Designing a minibinder for a Bacteroidota glycosyltransferase

A histidine projects from a helix of the target, a family 9 glycosyltransferase from Bacteroidota, offering both a flat ring to pack against and nitrogens for hydrogen bonds. Around it lies the site addressed by a 67-residue minibinder. All structures here are computational predictions, and all effects come from scoring their interfaces rather than from measurement.

The target sequence, possibly one domain of the protein: MEFNMEPYLLNYNKPIAEKWKKIFADKSKGRKVVGLNTGCGNRWLTRLWPEKNWIEFINSLDESIFPVLLGGPQEDEKNSLLAKETGAWYPGTFSLEEFISLTSNLDAVVTQVSMMMHIAVGHQTPMVLMNNIFNKNEFEMYNRGVILEPETGCDCYYGNSCDRKRSCMYDIKPETVKKAVENLF

The starting binder: SSEARKRYGLEFLQFMVEYEGMEDDPEIADLLDEDNFTDEELEAFLAFLEAGTGDLKAHIAELLRRR

Predicted structure:
Amino acid sequence: MEFNMEPYLLNYNKPIAEKWKKIFADKSKGRKVVGLNTGCGNRWLTRLWPEKNWIEFINSLDESIFPVLLGGPQEDEKNSLLAKETGAWYPGTFSLEEFISLTSNLDAVVTQVSMMMHIAVGHQTPMVLMNNIFNKNEFEMYNRGVILEPETGCDCYYGNSCDRKRSCMYDIKPETVKKAVENLF
Amino acid sequence: SSEARKRYGLEFLQFMVEYEGMEDDPEIADLLDEDNFTDEELEAFLAFLEAGTGDLKAHIAELLRRR
């Protein structure tokens, strides 16, 4: 039994967050601002949800959702292409401190296991977390999130390669993620 | 719990290093091993994050340099 049920609280730069609050309010036009974290850095690329699935997911979203593509410098090219293919807004890359601050304004996050997962916990932001290679029982969601895993499980070898013809992350279906996001609101 | 906070702190540190591109240095990858950090160090890192003082990138760099 957990002794302390309080969430971890991640601090941030308040002037930067306020700047982004105004930017998001202008861009979203009253829609729910949902951050889509498409990367995980350079390690363990087996964690990545395929671009095809991101495109199908984004194109399926209700008009009440304002999707924002997020990532670090490693995802800049991918997110630029996803924005072009889907019309989702991609605001660019940022320093760590600005990234942590702007993300305090998100209404929800869809992410793979990455820094964004920890940021969402620290900001108390509702989250859909896509996991394949980690033990989901070790993640603390504080009743504000859901963990989705490939329907047939994952037998990718740790961090190097997968013996399957294609990534088990394909088995996390765009519609499943869409329904999970809808259930956050 | 204390164990949950320690895991959170270490994982957050590891991912921040990855975000900044520091993990390409094999010496830094070795330093991020769970056995290289005391409970006190991880709690101090979490306290730093919660306080929001100072330059986060510089703090991470200093934490790793002392290894």

The histidine is target H118. The binder's first helix lies across it and reaches past target M115 to L96, while the backbone of binder helix 3 meets the target loop at N11. Each step mutates the running best, initially the starting design, and is compared with it.

What happens with L56N, which puts an amide in binder helix 4 where leucine packs against target L96? The predicted effect is strongly negative, and the binder can no longer be placed reliably. Asparagine is similar to leucine in size but polar, so it probably makes a poor cover for a hydrophobic neighbor. It may also unsettle the binder's own packing.

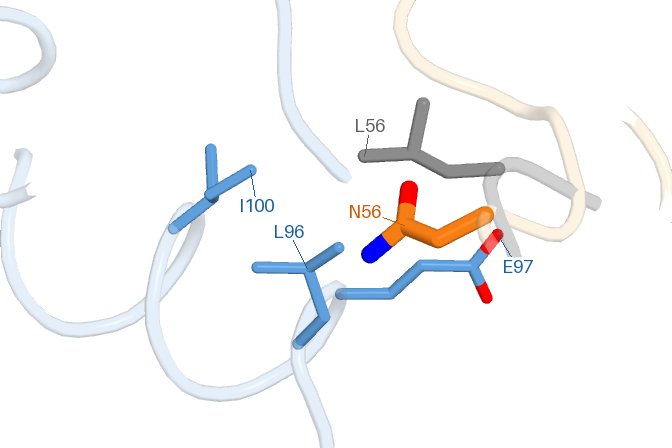
L56N is overlaid on the earlier pose near target L96, E97 and I100, with the old side chain gray, the new one orange and target residues blue. Only one of the repeated predictions is pictured each time, with dashes for its possible hydrogen bonds; the discussion ignores those that don't recur across predictions.

How does L56V fare together with G54K, at a binder loop glycine that only grazes target E97? The pair is far inferior by the score and yields no trustworthy pose. Valine is hydrophobic but shorter than leucine and less suited to a helix, while lysine restricts a backbone that glycine leaves flexible. Either could be responsible.

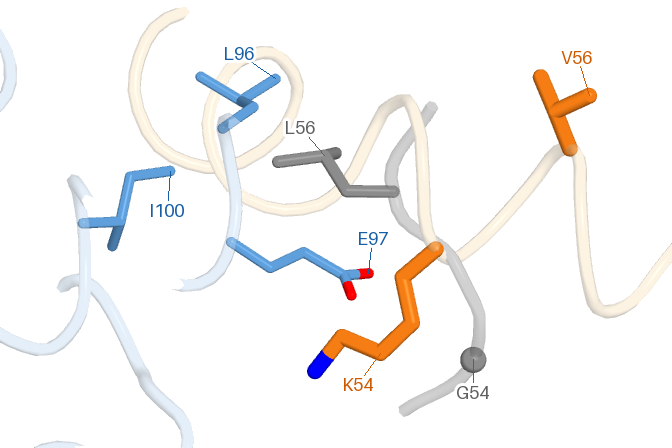
L56V and G54K are overlaid on the earlier pose beside target L96, E97 and I100.

What about combining L56E with F12D, in helix 1, where phenylalanine nestles among target L10, M115, H118 and I119? The modelled interaction gets much weaker, with no dependable placement. Both mutations bring carboxylates to largely nonpolar surfaces, where shedding water is costly. That is a plausible cause, though their shares cannot be separated.

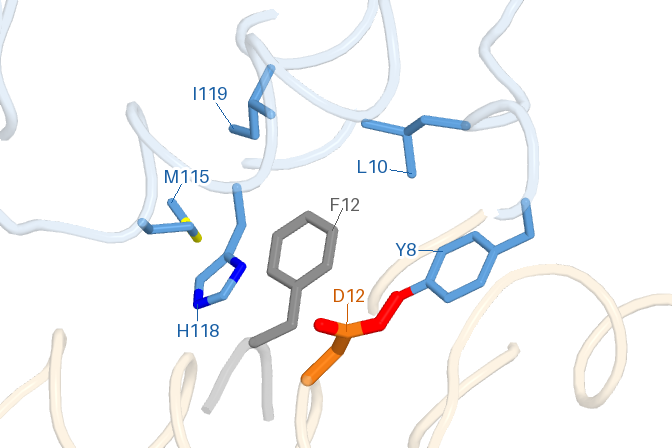
F12D is shown with target Y8, L10, M115, H118 and I119.

How do E11L and E18K change helix 1? Binder E11 packs against target H118 and hydrogen-bonds to it, while binder E18 lies against target G41 and bonds to the backbone of R43. The calculation strongly disfavors the pair, and the pose becomes uncertain. Leucine's side chain cannot hydrogen-bond, and lysine brings positive charge near an arginine, so both are reasonable suspects.

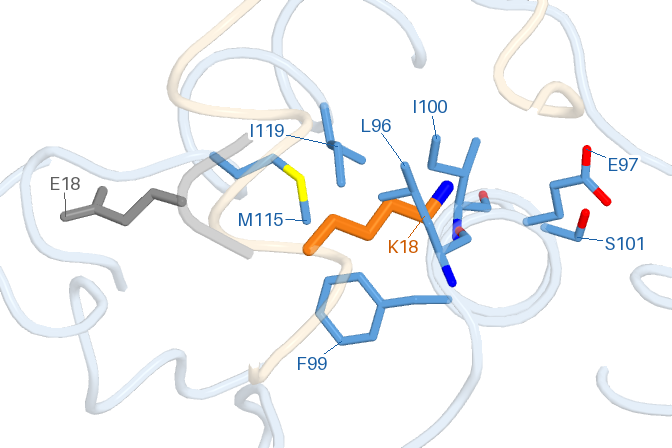
E18K is overlaid on the earlier pose, with target L96, E97, F99, I100, S101, M115 and I119 drawn.

What does L49Q do in helix 3, where the binder's leucine forms a backbone-to-backbone hydrogen bond with target N11? It is inferior by the score. Glutamine only brushes target Y8, L10 and N11. The backbone bond from binder A51 to N11 also goes, as does binder E18's packing on G41. Leucine's nonpolar side chain probably helps hold this stretch where its backbone can pair with the target.

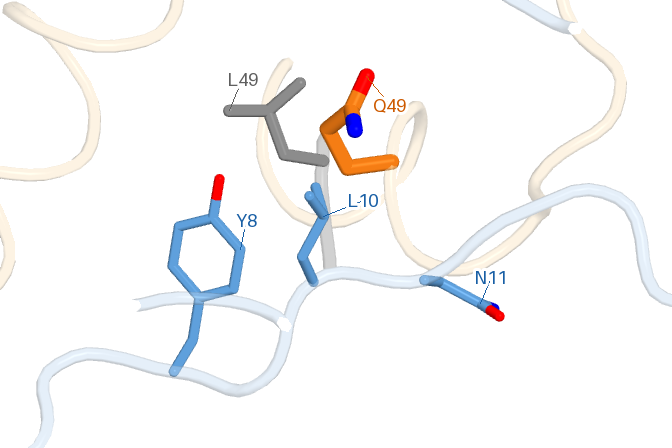
L49Q is shown beside target Y8, L10 and N11.

What follows from G52R and G54Y, which replace binder loop glycines lying just within reach of target N11 and E97, respectively? The predicted effect is large and negative, and no convincing complex emerges. The loop may need glycine's freedom to turn, or may lack room for bulky side chains. Neither mutation is tested alone.

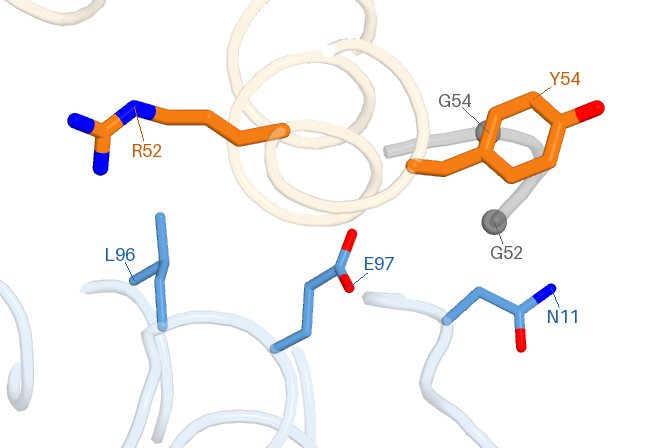
G52R and G54Y are overlaid on the earlier pose near target N11, L96 and E97.

How does the same loop respond to D55W, at an aspartate with no lasting target contact? The modelled interaction gets weaker, and the binder's position is left in doubt. No lost contact at this residue explains the result. Aspartate often caps the start of a helix, so tryptophan might disturb the entry into helix 4.

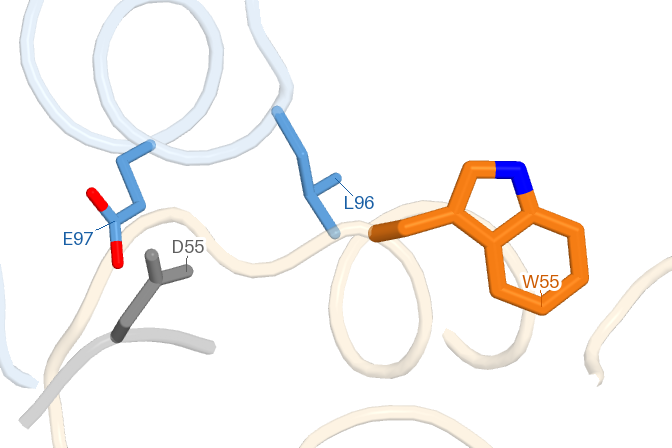
D55W is overlaid on the earlier pose near target L96 and E97.

What is the effect of Y8F on the binder? Its tyrosine packs against the target's Y8, H118 and V121 and hydrogen-bonds to the backbone of H118. The mutation is strongly favored by the calculation and joins the running best. The phenylalanine keeps target Y8 and H118 as neighbors and now meets M5, E138 and F139. Elsewhere, binder E23 gains a hydrogen bond to target N42 and binder E50 packs against L9, while the E18 contact with G41 and the A51 bond to N11 are lost. Removing the hydroxyl seems to let the ring settle among mostly hydrophobic neighbors, outweighing the bond it gives up.

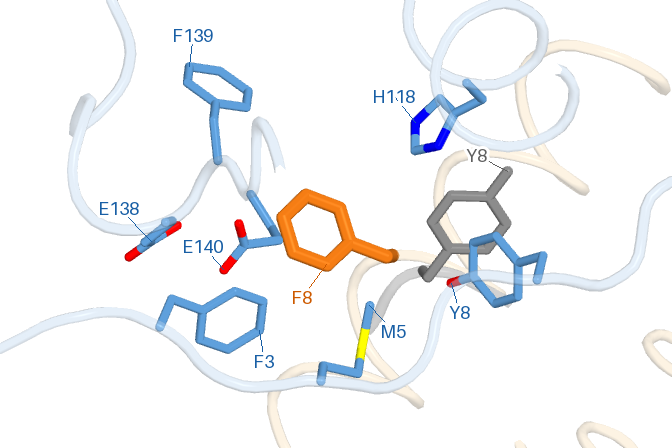
Binder Y8F is shown among target F3, M5, Y8, H118, E138, F139 and E140.

What happens when E23Y replaces the binder loop glutamate now bonded to target N42? The variant is far inferior by the score and has no reliable pose. A bulky aromatic ring may fit poorly beside this polar target loop, or may change the shape of the binder's own loop.

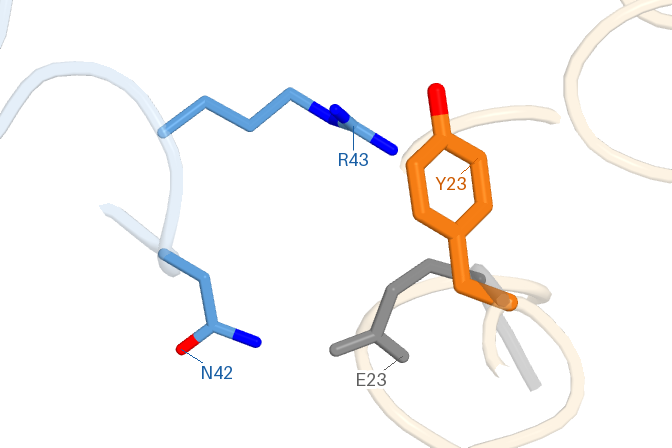
E23Y is overlaid on the earlier pose beside target N42 and R43.

What does T53N do to a binder loop residue that lightly touches target E97? The score is essentially unchanged, and threonine stays. Asparagine makes the same glancing contact, although a backbone hydrogen bond between binder R5 and target Y8 disappears. Either small polar residue appears to serve at this edge.

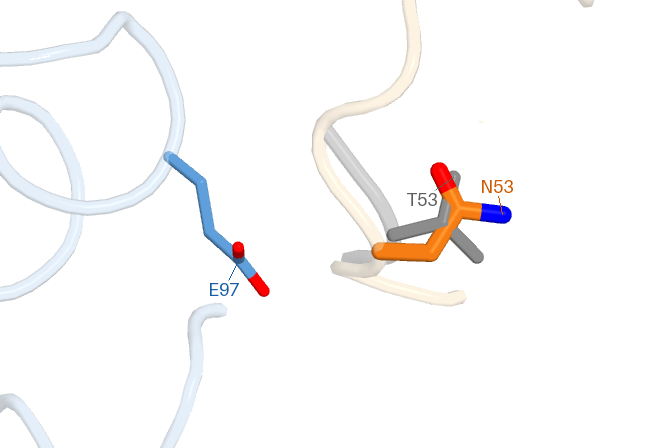
T53N is shown next to target E97.

How do M16S and E23N fare together, given that binder M16 packs against target L96 and M115, and E23 bonds to N42? The modelled interaction becomes much weaker, without a credible placement. Serine would probably leave a gap over the hydrophobic patch, but the shorter, neutral residue at 23 could also contribute.

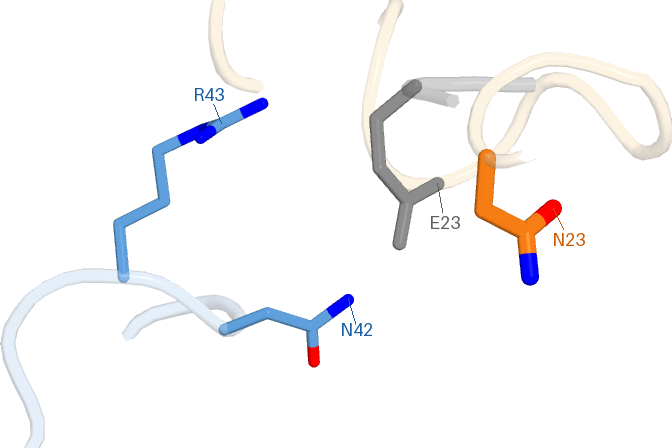
E23N is overlaid on the earlier pose near target N42 and R43.

What comes of E11D with E50A? Binder E11 hydrogen-bonds to target H118, while E50 packs against L9 and bonds through its backbone to N11. The predicted effect is positive, and both mutations are carried forward. Aspartate keeps the bond to H118 and also packs against it. Alanine retains the contacts of E50 and adds a backbone-to-backbone bond with L9, though binder F12 loses its packing on target L10. Shorter side chains may allow a closer fit at either place, and the credit belongs to the pair.

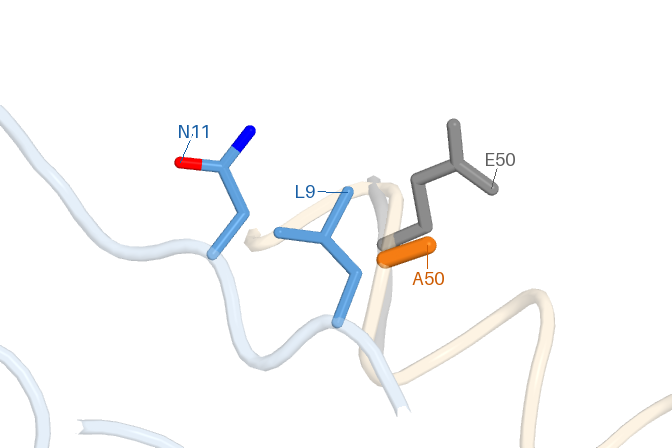
E50A is shown with target L9 and N11.

What does A58G do in binder helix 4, where alanine has no regular contact with the target? The calculation is about indifferent, so alanine remains. Glycine makes no steady contact either. It usually destabilizes helices, but any such cost is not apparent at this interface.

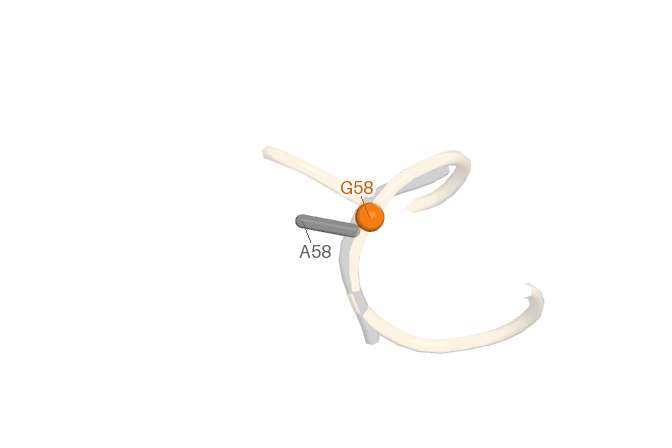
A58G is shown with no target residue close enough to draw.

What about S1Y with F12V? The binder's first residue skims target E2 and F3, while F12 now packs against target Y8, M115, H118 and I119. The pair is heavily disfavored by the calculation, and the pose is unresolved. Valine probably cannot fill the space of the ring. That agrees with the earlier variant containing F12D, although each has an accompanying mutation that could share the blame.

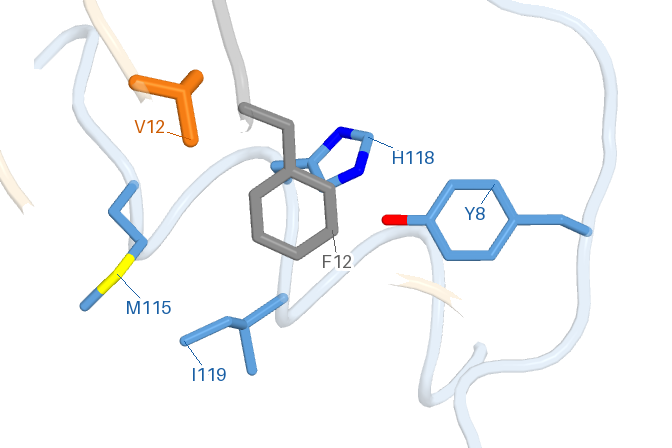
F12V is shown with target Y8, M115, H118 and I119.

How does Y19W compare, where the binder's tyrosine packs against target G72, L96, F99 and M115 and hydrogen-bonds to the backbone of F94? It is inferior by the score. Tryptophan nevertheless keeps all those partners and adds G71. Binder T53 gains packing on target I100, while binder F8 loses M5. The larger ring may shift the helix at the expense of its other end, but the contacts do not settle the cause.

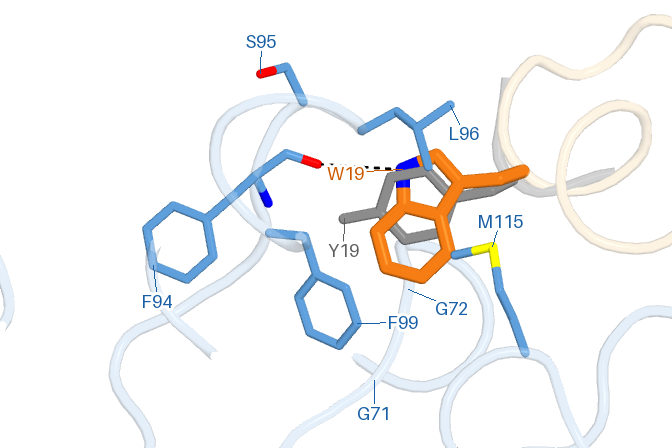
Y19W is shown among target G71, G72, F94, S95, L96, F99 and M115.

What results from L42F, at a helix 3 leucine of the binder that makes no sustained target contact? The modelled interaction gets stronger, and the mutation enters the running best. Phenylalanine also stays clear of the target, but binder F8 gains packing against target V121. The benefit is presumably indirect, perhaps through internal packing that adjusts how helix 1 is presented.

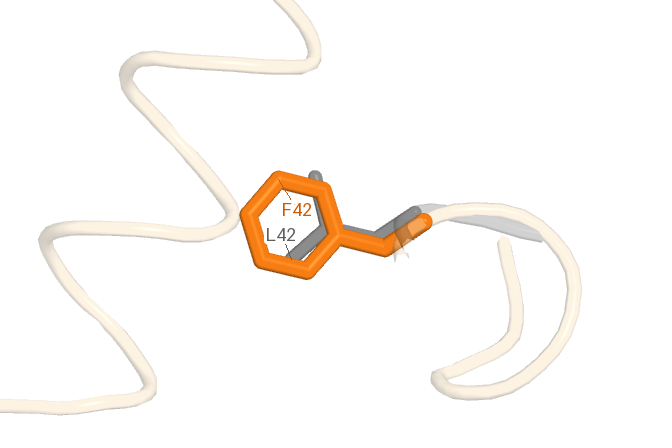
L42F is shown without target residues, as none lies close enough to draw.

What does E23K do, reversing the charge of the binder residue that bonds to target N42? The predicted effect is about neutral, and glutamate is kept. Lysine makes only faint contact with N42, while binder E18 regains packing on target G41 and loses a salt bridge with R43. The N42 bond therefore seems dispensable, which suggests that the earlier result with tyrosine reflects its shape more than the missing bond.

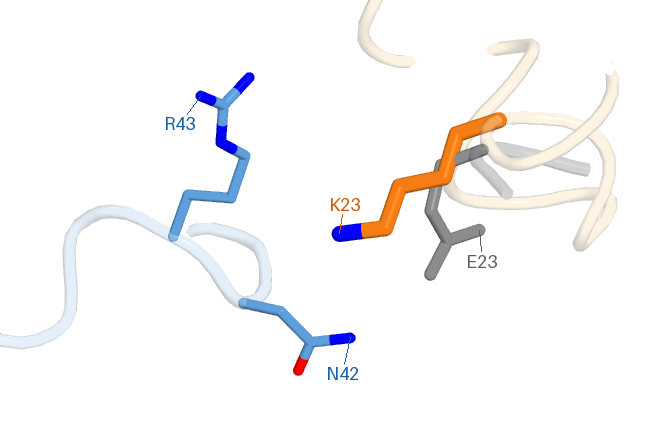
E23K is shown beside target N42 and R43.

The best design overall carries Y8F, E11D, L42F and E50A. It is far superior to the start by the score, and its interface is predicted with confidence.

The final binder: SSEARKRFGLDFLQFMVEYEGMEDDPEIADLLDEDNFTDEEFEAFLAFLAAGTGDLKAHIAELLRRR

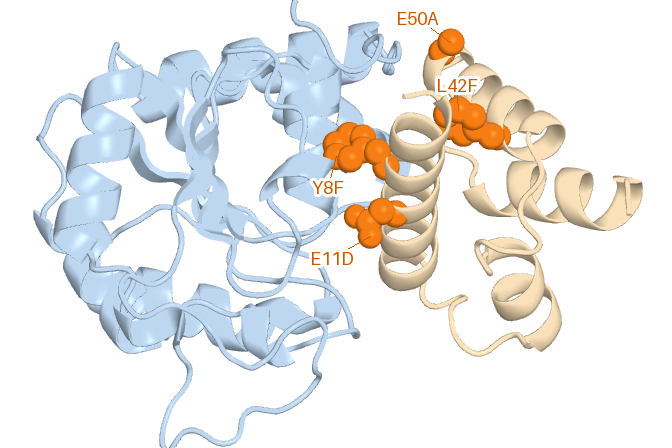
The whole final complex shows the target in pale blue, the binder in pale orange and the side chains changed from the start as orange spheres.

The predictions favor a helix with a largely aromatic face laid across target H118, M115 and L96. Binder position 8 prefers phenylalanine to tyrosine among target M5, Y8, M117, V121 and F139. F12 and F15 both pack against M115 and H118, although F15 is never varied, and M16 covers L96 and M115. Position 19 prefers tyrosine to tryptophan where it reaches the F94 backbone. Acidic residues appear to suit the polar flank, with binder D11 bonding to target H118 and both D11 and E18 forming salt bridges with R43.

Beyond that helix, the calculations favor leucine at binder 49 and, together with D11, alanine at 50, where the backbone pairs with target N11. They also favor phenylalanine at 42 and keeping leucine at 56, though neither is among the final design's main contacts. They argue against polar replacements at 49 and 56 and aromatic ones at 23 and 55. On the less certain evidence of paired mutations, they also discourage small or charged residues at 12, serine at 16, giving up the acids at 11 and 18, and replacing the loop glycines at 52 and 54.